The target is the diversity-generating retroelement protein Avd, from Bacteria candidate phyla.

Target sequence: MERAEVPILKKTIELYKTYYNFLELFPKKDKYALGAKCEEYIIAVLELLLETSYLPKEAKRPILLAANNKFETLKIFIRVLRELKILDQKKYLTLQTTIQEIGRMFGGWIKTL

Starting antibody Fv, with heavy chain (HC) and light chain (LC) each numbered sequentially: VH: DVQLQESGPSLVKPSQTLSLTCSVTGDFISRAVLSWIRKFPGNRLEYMGYVLLSGGIYYNPSLKSRISITRDTSKNQYYLDLNSVTTEDTATYYCANLYHAYWGQGTLVTVSA VL: DIVLTQSPATLSVTPGNSVSLSCRASQSIDDELHWYQQKSHESPRLLIKYASTRESGIPSRFRGRGRGTRFRLSINSVETEDFGMYFCQQYYSRNVTFGGGTKLEIK

Modelled complex:
Amino acid sequence: MERAEVPILKKTIELYKTYYNFLELFPKKDKYALGAKCEEYIIAVLELLLETSYLPKEAKRPILLAANNKFETLKIFIRVLRELKILDQKKYLTLQTTIQEIGRMFGGWIKTL
Amino acid sequence: DVQLQESGPSLVKPSQTLSLTCSVTGDFISRAVLSWIRKFPGNRLEYMGYVLLSGGIYYNPSLKSRISITRDTSKNQYYLDLNSVTTEDTATYYCANLYHAYWGQGTLVTVSA
Amino acid sequence: DIVLTQSPATLSVTPGNSVSLSCRASQSIDDELHWYQQKSHESPRLLIKYASTRESGIPSRFRGRGRGTRFRLSINSVETEDFGMYFCQQYYSRNVTFGGGTKLEIK
Repeated sequence: MERAEVPILKKTIELYKTYYNFLELFPKKDKYALGAKCEEYIIAVLELLLETSYLPKEAKRPILLAANNKFETLKIFIRVLRELKILDQKKYLTLQTTIQEIGRMFGGWIKTL
Repeated sequence: DVQLQESGPSLVKPSQTLSLTCSVTGDFISRAVLSWIRKFPGNRLEYMGYVLLSGGIYYNPSLKSRISITRDTSKNQYYLDLNSVTTEDTATYYCANLYHAYWGQGTLVTVSA
Repeated sequence: DIVLTQSPATLSVTPGNSVSLSCRASQSIDDELHWYQQKSHESPRLLIKYASTRESGIPSRFRGRGRGTRFRLSINSVETEDFGMYFCQQYYSRNVTFGGGTKLEIK
């Protein structure tokens, strides 16, 4: 149906928009520290997904794996934001719903390469 | 709209380096992968390689010892250098994003003593 | 390298008649085959992507089909603006390759 890159790009953009709104509410020290790092990682994942999308099929796998590695690191940082109580449980669960969907999409796309 | 424009000398002497520039205007997405392709007399098309916005590169193995593809992201420019040219390198050179099928107008480079 | 073999090399046709162009890949490339038209002194123009999907703005008289190693481009009721070169291109391997082309010319 749709090329595999369309759903994961849409969901990652959704993740960025949700995170962007939460980041605005962070305490100033956290916004410019771990908060900014998470934003940077979401953007890095988006950039790698775009590159993956535009490459020939045989060349996609290494770049997609790099995107997945960044995404796995992002998941750890988001968990740390919850543990430091910078994200409350509701905001954390909202992000986790989207994060888990993206994770399944990474797994599915990697299997086809 | 996205536009790609090749520029450089139209005549190069054997043994010299052929140097071309691709200038890109338009949205960020079109810049994620930039390829160089050439068309020989007799209508044969040859893929030369690509560069990613992130800096990753790929070269056609038949050209690997002679080719360099680079970029300057601040100028939205991409460069092709082909060393030690012969008359067999006479061709029309294109820059392109092959995923979206954006092609430059092409520039004819003649290699002649 | 994946070799794309196009046939015939030249196809002469009277406008209004239909034609079919062939592209054969030396190995399976799934549906990662694209068709371009190139007229004299112009850049290649994408017609069909992923074997069968028409690019936006391409007339419905152009149809692509195939998967694996055998692909065809059909043009129903050829019009005068359709004459020119037609290339297939695979986007499966890192070393992208093109077919040798089919010249569509007026009979």

All structures and binding effects here are computed predictions, not measurements.

What happens when LC R94K swaps one positive side chain for another in CDR-L3? The mutation is predicted to be neutral, so the starting design remains the current lead. Like arginine, lysine makes a backbone hydrogen bond to target Glu58 and rests against Ala59. It adds some packing against Glu58, to no evident advantage.

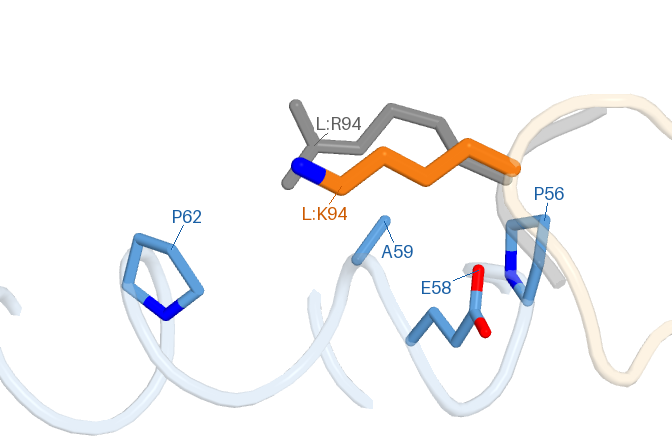
LC R94K near target Glu58 and Ala59, with the old side chain gray, the new one orange and target residues blue. The close-ups each come from a single predicted structure, whose polar contacts are dashed; the text goes by what most predictions agree on, which may be fewer bonds.

How about an arginine next door, with LC S93R? Predicted affinity falls sharply. LC Ser93 only grazes target Pro56 and Glu58, and the mutant cannot be placed reliably on the target, so the contacts offer little explanation.

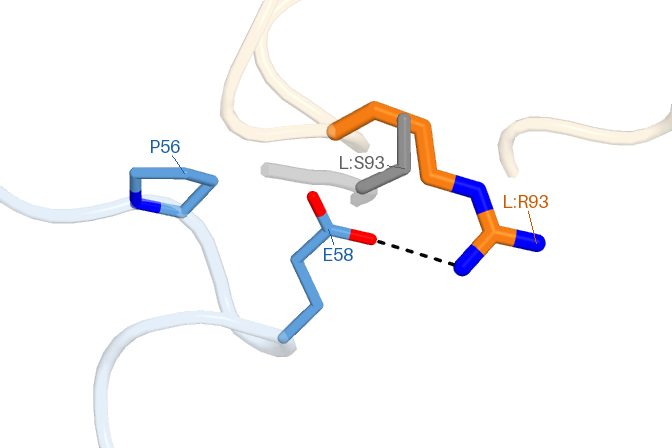
LC S93R beside target Pro56 and Glu58.

What do LC Y92H and S93T do together? They are expected to reduce affinity. Threonine brushes the target much as serine does. Histidine keeps the tyrosine's backbone hydrogen bond to target Glu58 but loses its backbone bond and packing with Lys57. Also gone are the LC Tyr91 bond to target Lys57, the HC His100 bond to target Tyr54 and the LC Glu32 salt bridge to target Arg3. The interface seems to shift, and either mutation could be responsible.

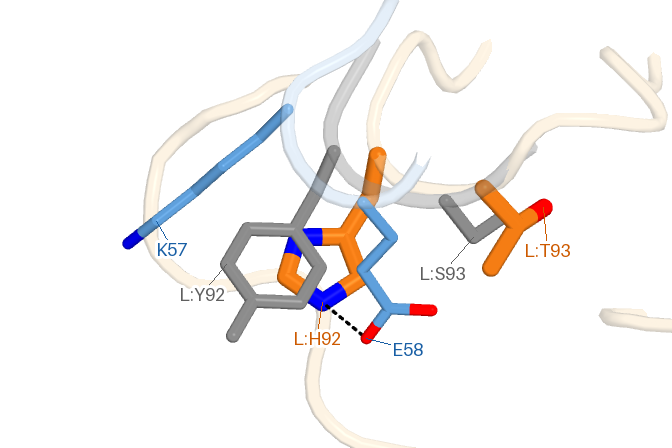
LC Y92H and S93T with target Lys57 and Glu58.

How does a negative charge fare, as in LC S93D? The calculation strongly disfavors it and finds no dependable binding pose. Repulsion from target Glu58 is conceivable, but charge alone would not explain why arginine also does poorly.

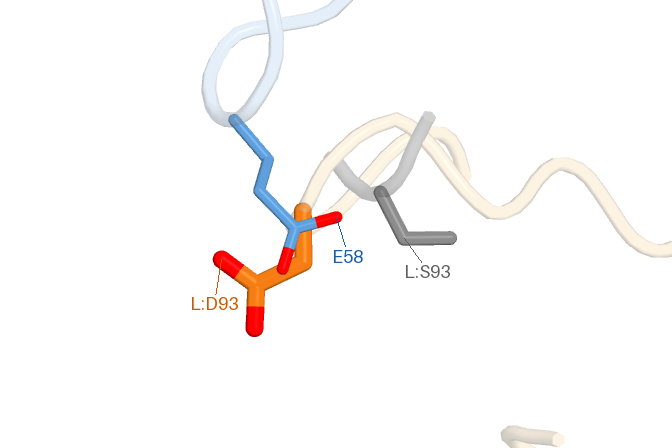
LC S93D near target Glu58, overlaid on the current lead's pose.

And a hydrophobic residue, with LC S93I? This is predicted to be highly deleterious, and the pose is again uncertain. Positive, negative and nonpolar replacements all lose out. Each is larger than serine, which suggests that the loop needs a small residue here to hold its shape.

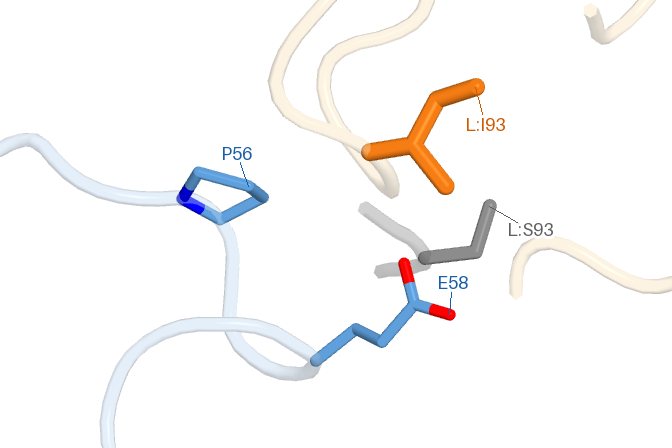
LC S93I next to target Pro56 and Glu58.

What comes of combining HC I29L, HC G56H and LC R94K? Predicted affinity rises, and this mutant becomes the current lead. In CDR-H1, leucine lies against target Leu50, whereas isoleucine met Tyr54. In CDR-H2, histidine reaches target Ile63 from a position where glycine had no lasting contact. HC Leu52 also gains target Ile63 and LC Val96 gains target Pro56, while HC Tyr99 lets go of target Ser53. Since R94K alone is neutral, wider hydrophobic coverage from the HC pair is the likely cause, though their shares cannot be separated.

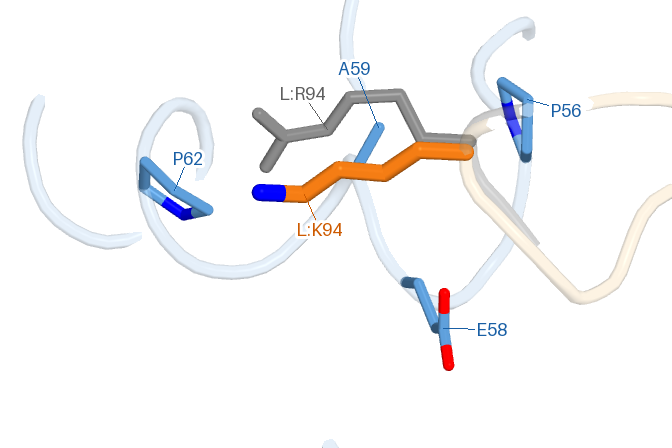
LC R94K in the triple mutant, near target Glu58 and Ala59.

What if LC Y50T shortens a side chain in CDR-L2? A large loss of affinity is expected. LC Tyr50 lies against target Arg3, and aromatic rings are good partners for arginine's flat, charged end. Threonine probably cannot supply that surface, and the mutant has no well-defined pose.

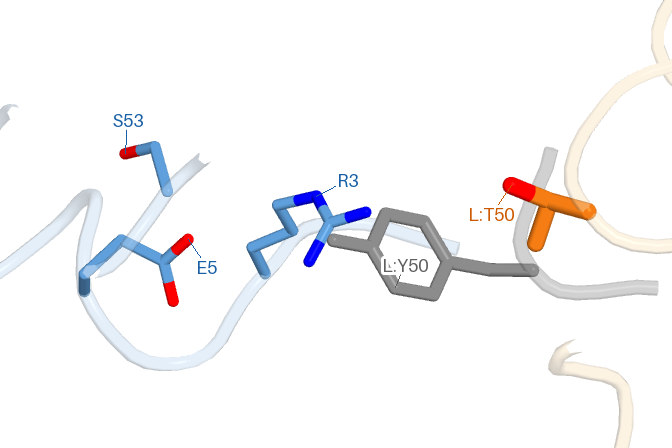
LC Y50T with target Arg3, Glu5 and Ser53.

What does LC Y91D do to CDR-L3? Predicted affinity drops steeply. LC Tyr91 spans target Tyr54, Leu55 and Pro56 and hydrogen-bonds to the backbone of Tyr54 and Lys57. Aspartate gives no reliable pose, plausibly because a short, charged group replaces a ring on a largely nonpolar patch.

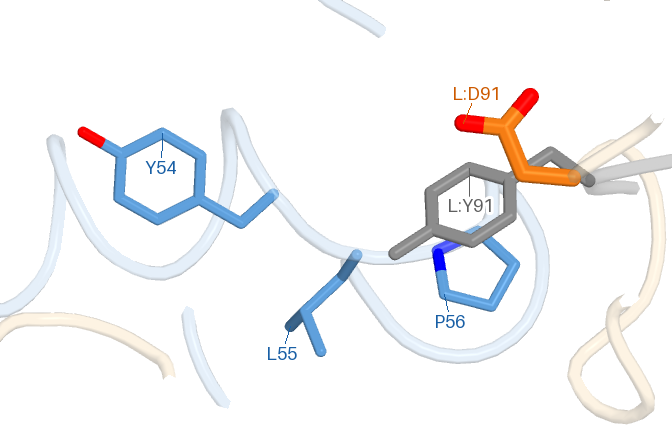
LC Y91D against target Tyr54, Leu55 and Pro56.

How does extra bulk in CDR-H1, from HC A32I, play out? It is favored by the calculation and joins the current lead. Alanine already touches target Leu50 and Tyr54; isoleucine keeps both and extends to Glu51. The branched side chain probably fills spare room along the target helix.

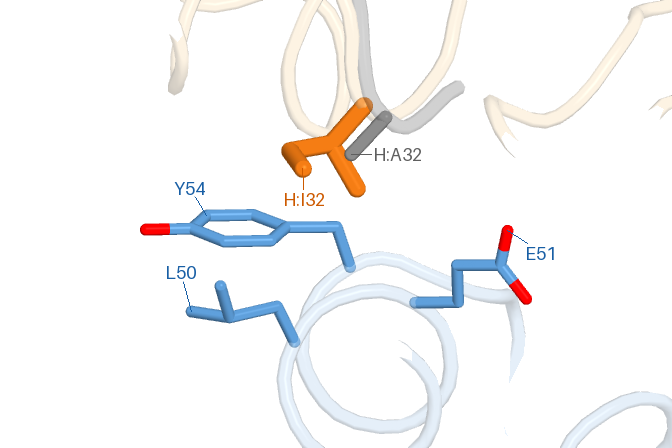
HC A32I alongside target Leu50, Glu51 and Tyr54.

What follows from HC I32A, S54A and L98E together? The set is predicted to be deleterious. HC Ala32 no longer reaches target Glu51, and HC Ala54 loses serine's side-chain hydrogen bond to it, keeping only the backbone one. In CDR-H3, glutamate still meets target Tyr54 as leucine did, while elsewhere HC Leu29 slips off target Leu50. A looser hold on the helix may explain the result, but no single mutation can be blamed.

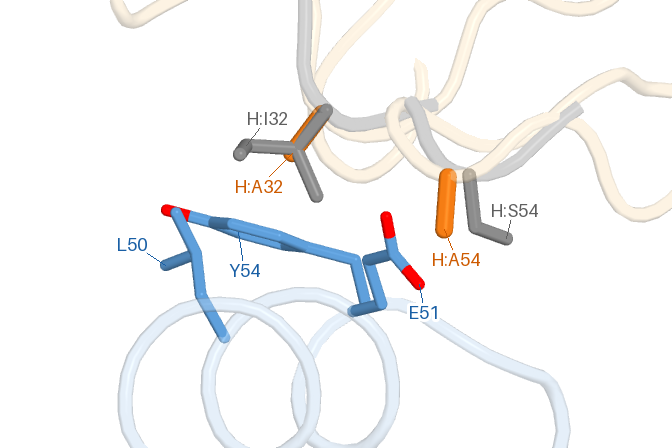
HC I32A and S54A with target Leu50, Glu51 and Tyr54.

What about an aromatic ring late in CDR-L3, through LC V96Y? It is expected to reduce affinity greatly. Valine sits against target Pro56, whereas tyrosine makes no stable contact with the target. The ring may be too large for that space.

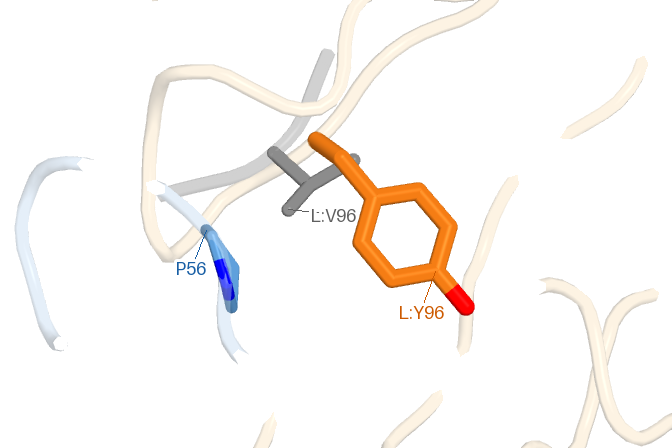
LC V96Y near target Pro56.

What happens when HC L29I, HC I32A and LC K94R restore starting residues? Predicted affinity falls far below that of the current lead. Both HC positions lose target Leu50, and HC position 32 also loses Glu51. LC positions 92 and 94 stop packing against target Glu58, and HC His100 takes over from HC Leu98 against target Tyr54. This fits the earlier gain from A32I, although the three effects are not separated here.

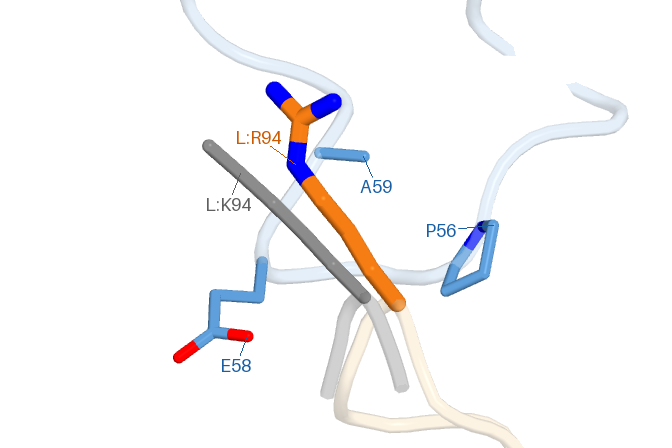
LC K94R with target Pro56, Glu58 and Ala59.

How do the smaller side chains of HC F28L and LC E32S compare? The pair is strongly disfavored by the calculation. HC Phe28 leans on target Glu47, while LC Glu32 forms a salt bridge with target Arg3 and touches Lys57. Neither replacement holds a steady contact, and HC Val33 loses target Tyr54 as well. Lost packing and lost charge pairing could both contribute.

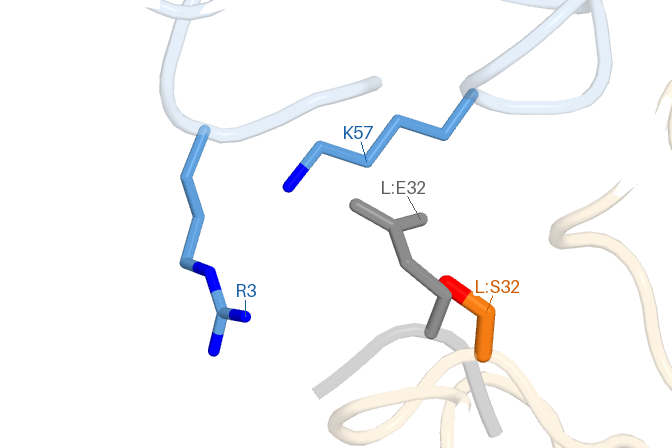
LC E32S near target Arg3 and Lys57.

What is the effect of HC Y50F, HC L98K and LC Y91N? Predicted affinity falls. Phenylalanine keeps target Leu55 and adds Pro56, but lysine only skims target Tyr54, where leucine packed. Asparagine retains target Pro56 and the backbone bond to Lys57 while giving up Tyr54 and Leu55. HC Leu29 also loses target Leu50. Poorer enclosure of target Tyr54 is a plausible reason for the combined result.

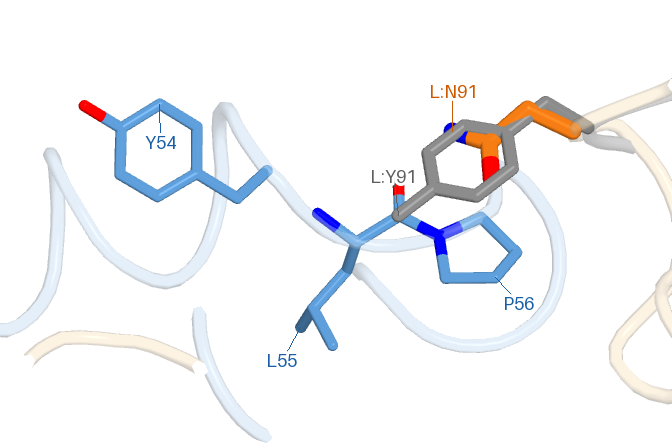
LC Y91N beside target Tyr54, Leu55 and Pro56.

What if LC Y91W and Y92V replace the neighboring tyrosines? The double mutant is predicted to be severely deleterious, with no trustworthy pose. The tyrosines together cover the target from Tyr54 to Glu58 and pair with its backbone. A larger ring or a branched valine might disturb that alignment, but the cause is unresolved.

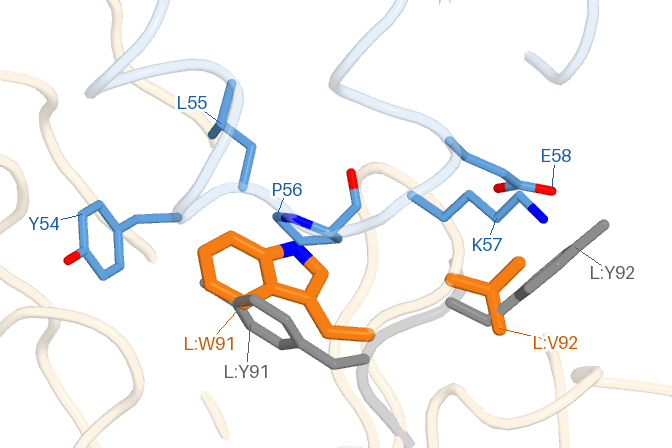
LC Y91W and Y92V overlaid on the current lead's pose, with target Tyr54 through Glu58.

Where do HC V33L and LC V96T take the design? They are expected to enhance affinity, and both enter the current lead. Leucine keeps valine's contact with target Tyr54 and also reaches Leu55. Threonine, close to valine in shape, stays against target Pro56. The added hydrophobic contact is an appealing explanation, though neither mutation is tested alone.

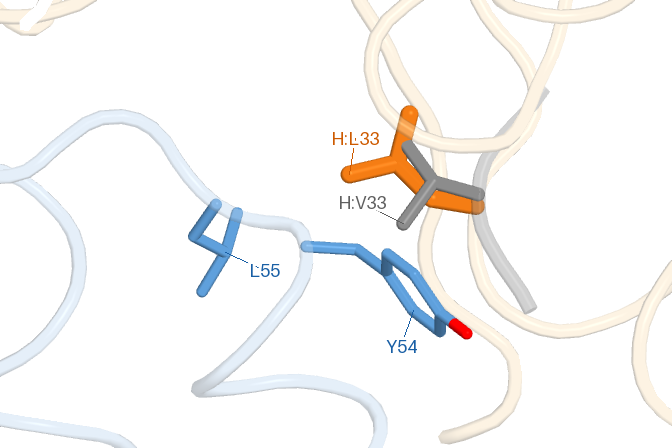
HC V33L against target Tyr54 and Leu55.

How does LC Y50D do when paired with LC K94R? Predicted affinity plunges, and the mutant cannot be positioned with confidence. In the current lead, LC Tyr50 meets target Arg3 and LC Lys94 meets target Glu58 and Ala59. Given the earlier single mutants at these positions, losing the ring is the likelier cause, even though aspartate could in principle pair with arginine.

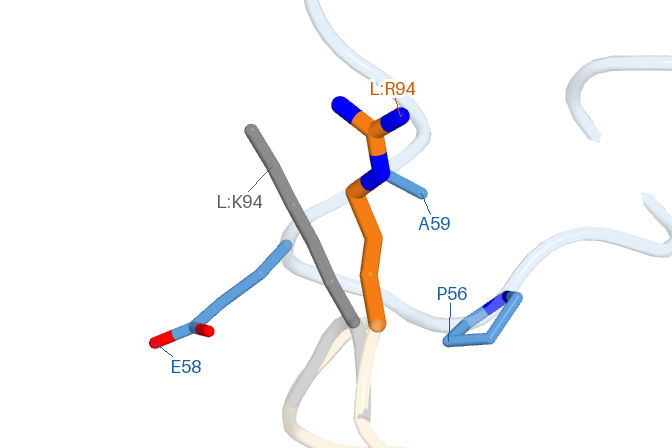
LC K94R overlaid on the current lead's pose, near target Pro56, Glu58 and Ala59.

The best design overall carries HC I29L, A32I, V33L and G56H with LC R94K and V96T. Its interface is modelled with confidence, and the calculation favors it far above the start.

Its sequence is: VH: DVQLQESGPSLVKPSQTLSLTCSVTGDFLSRILLSWIRKFPGNRLEYMGYVLLSGHIYYNPSLKSRISITRDTSKNQYYLDLNSVTTEDTATYYCANLYHAYWGQGTLVTVSA VL: DIVLTQSPATLSVTPGNSVSLSCRASQSIDDELHWYQQKSHESPRLLIKYASTRESGIPSRFRGRGRGTRFRLSINSVETEDFGMYFCQQYYSKNTTFGGGTKLEIK

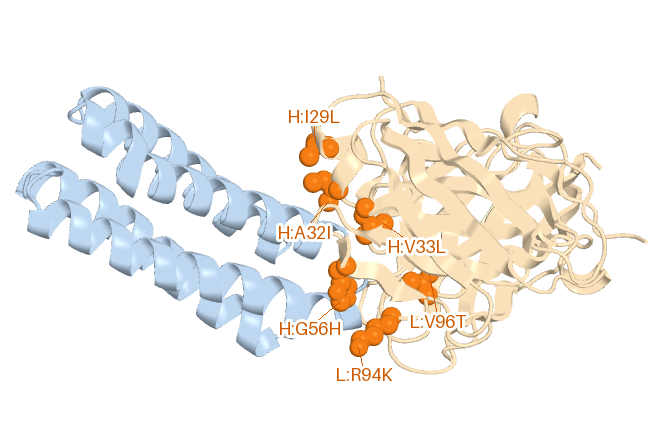
The whole final complex, with the target pale blue, the binder pale orange and side chains that differ from the start as orange spheres.

For this target, the predictions favor hydrophobic packing around its Leu50, Tyr54 and Leu55, with leucine at HC 29, 33 and 98 and isoleucine at HC 32, the one gain shown in isolation. HC Tyr50 and Tyr99 add rings to that patch. Nearby, the favored design has HC Ser54 hydrogen-bonding to target Glu51, HC Phe28 against target Glu47, and HC Leu52 and His56 covering target Ile63.

On the LC, they favor tyrosines at 91 and 92, whose backbones pair with target Lys57 and Glu58, and a tyrosine at 50 against target Arg3. Acidic residues at LC 30 to 32 complement target Lys57 and Arg3. LC 96 suits a compact valine or threonine against target Pro56, while LC 94 appears to accept lysine or arginine. The predictions argue against enlarging LC Ser93, putting a bulky ring at LC 96, replacing those LC tyrosines, and combinations that remove LC Glu32 or put a charge at HC 98.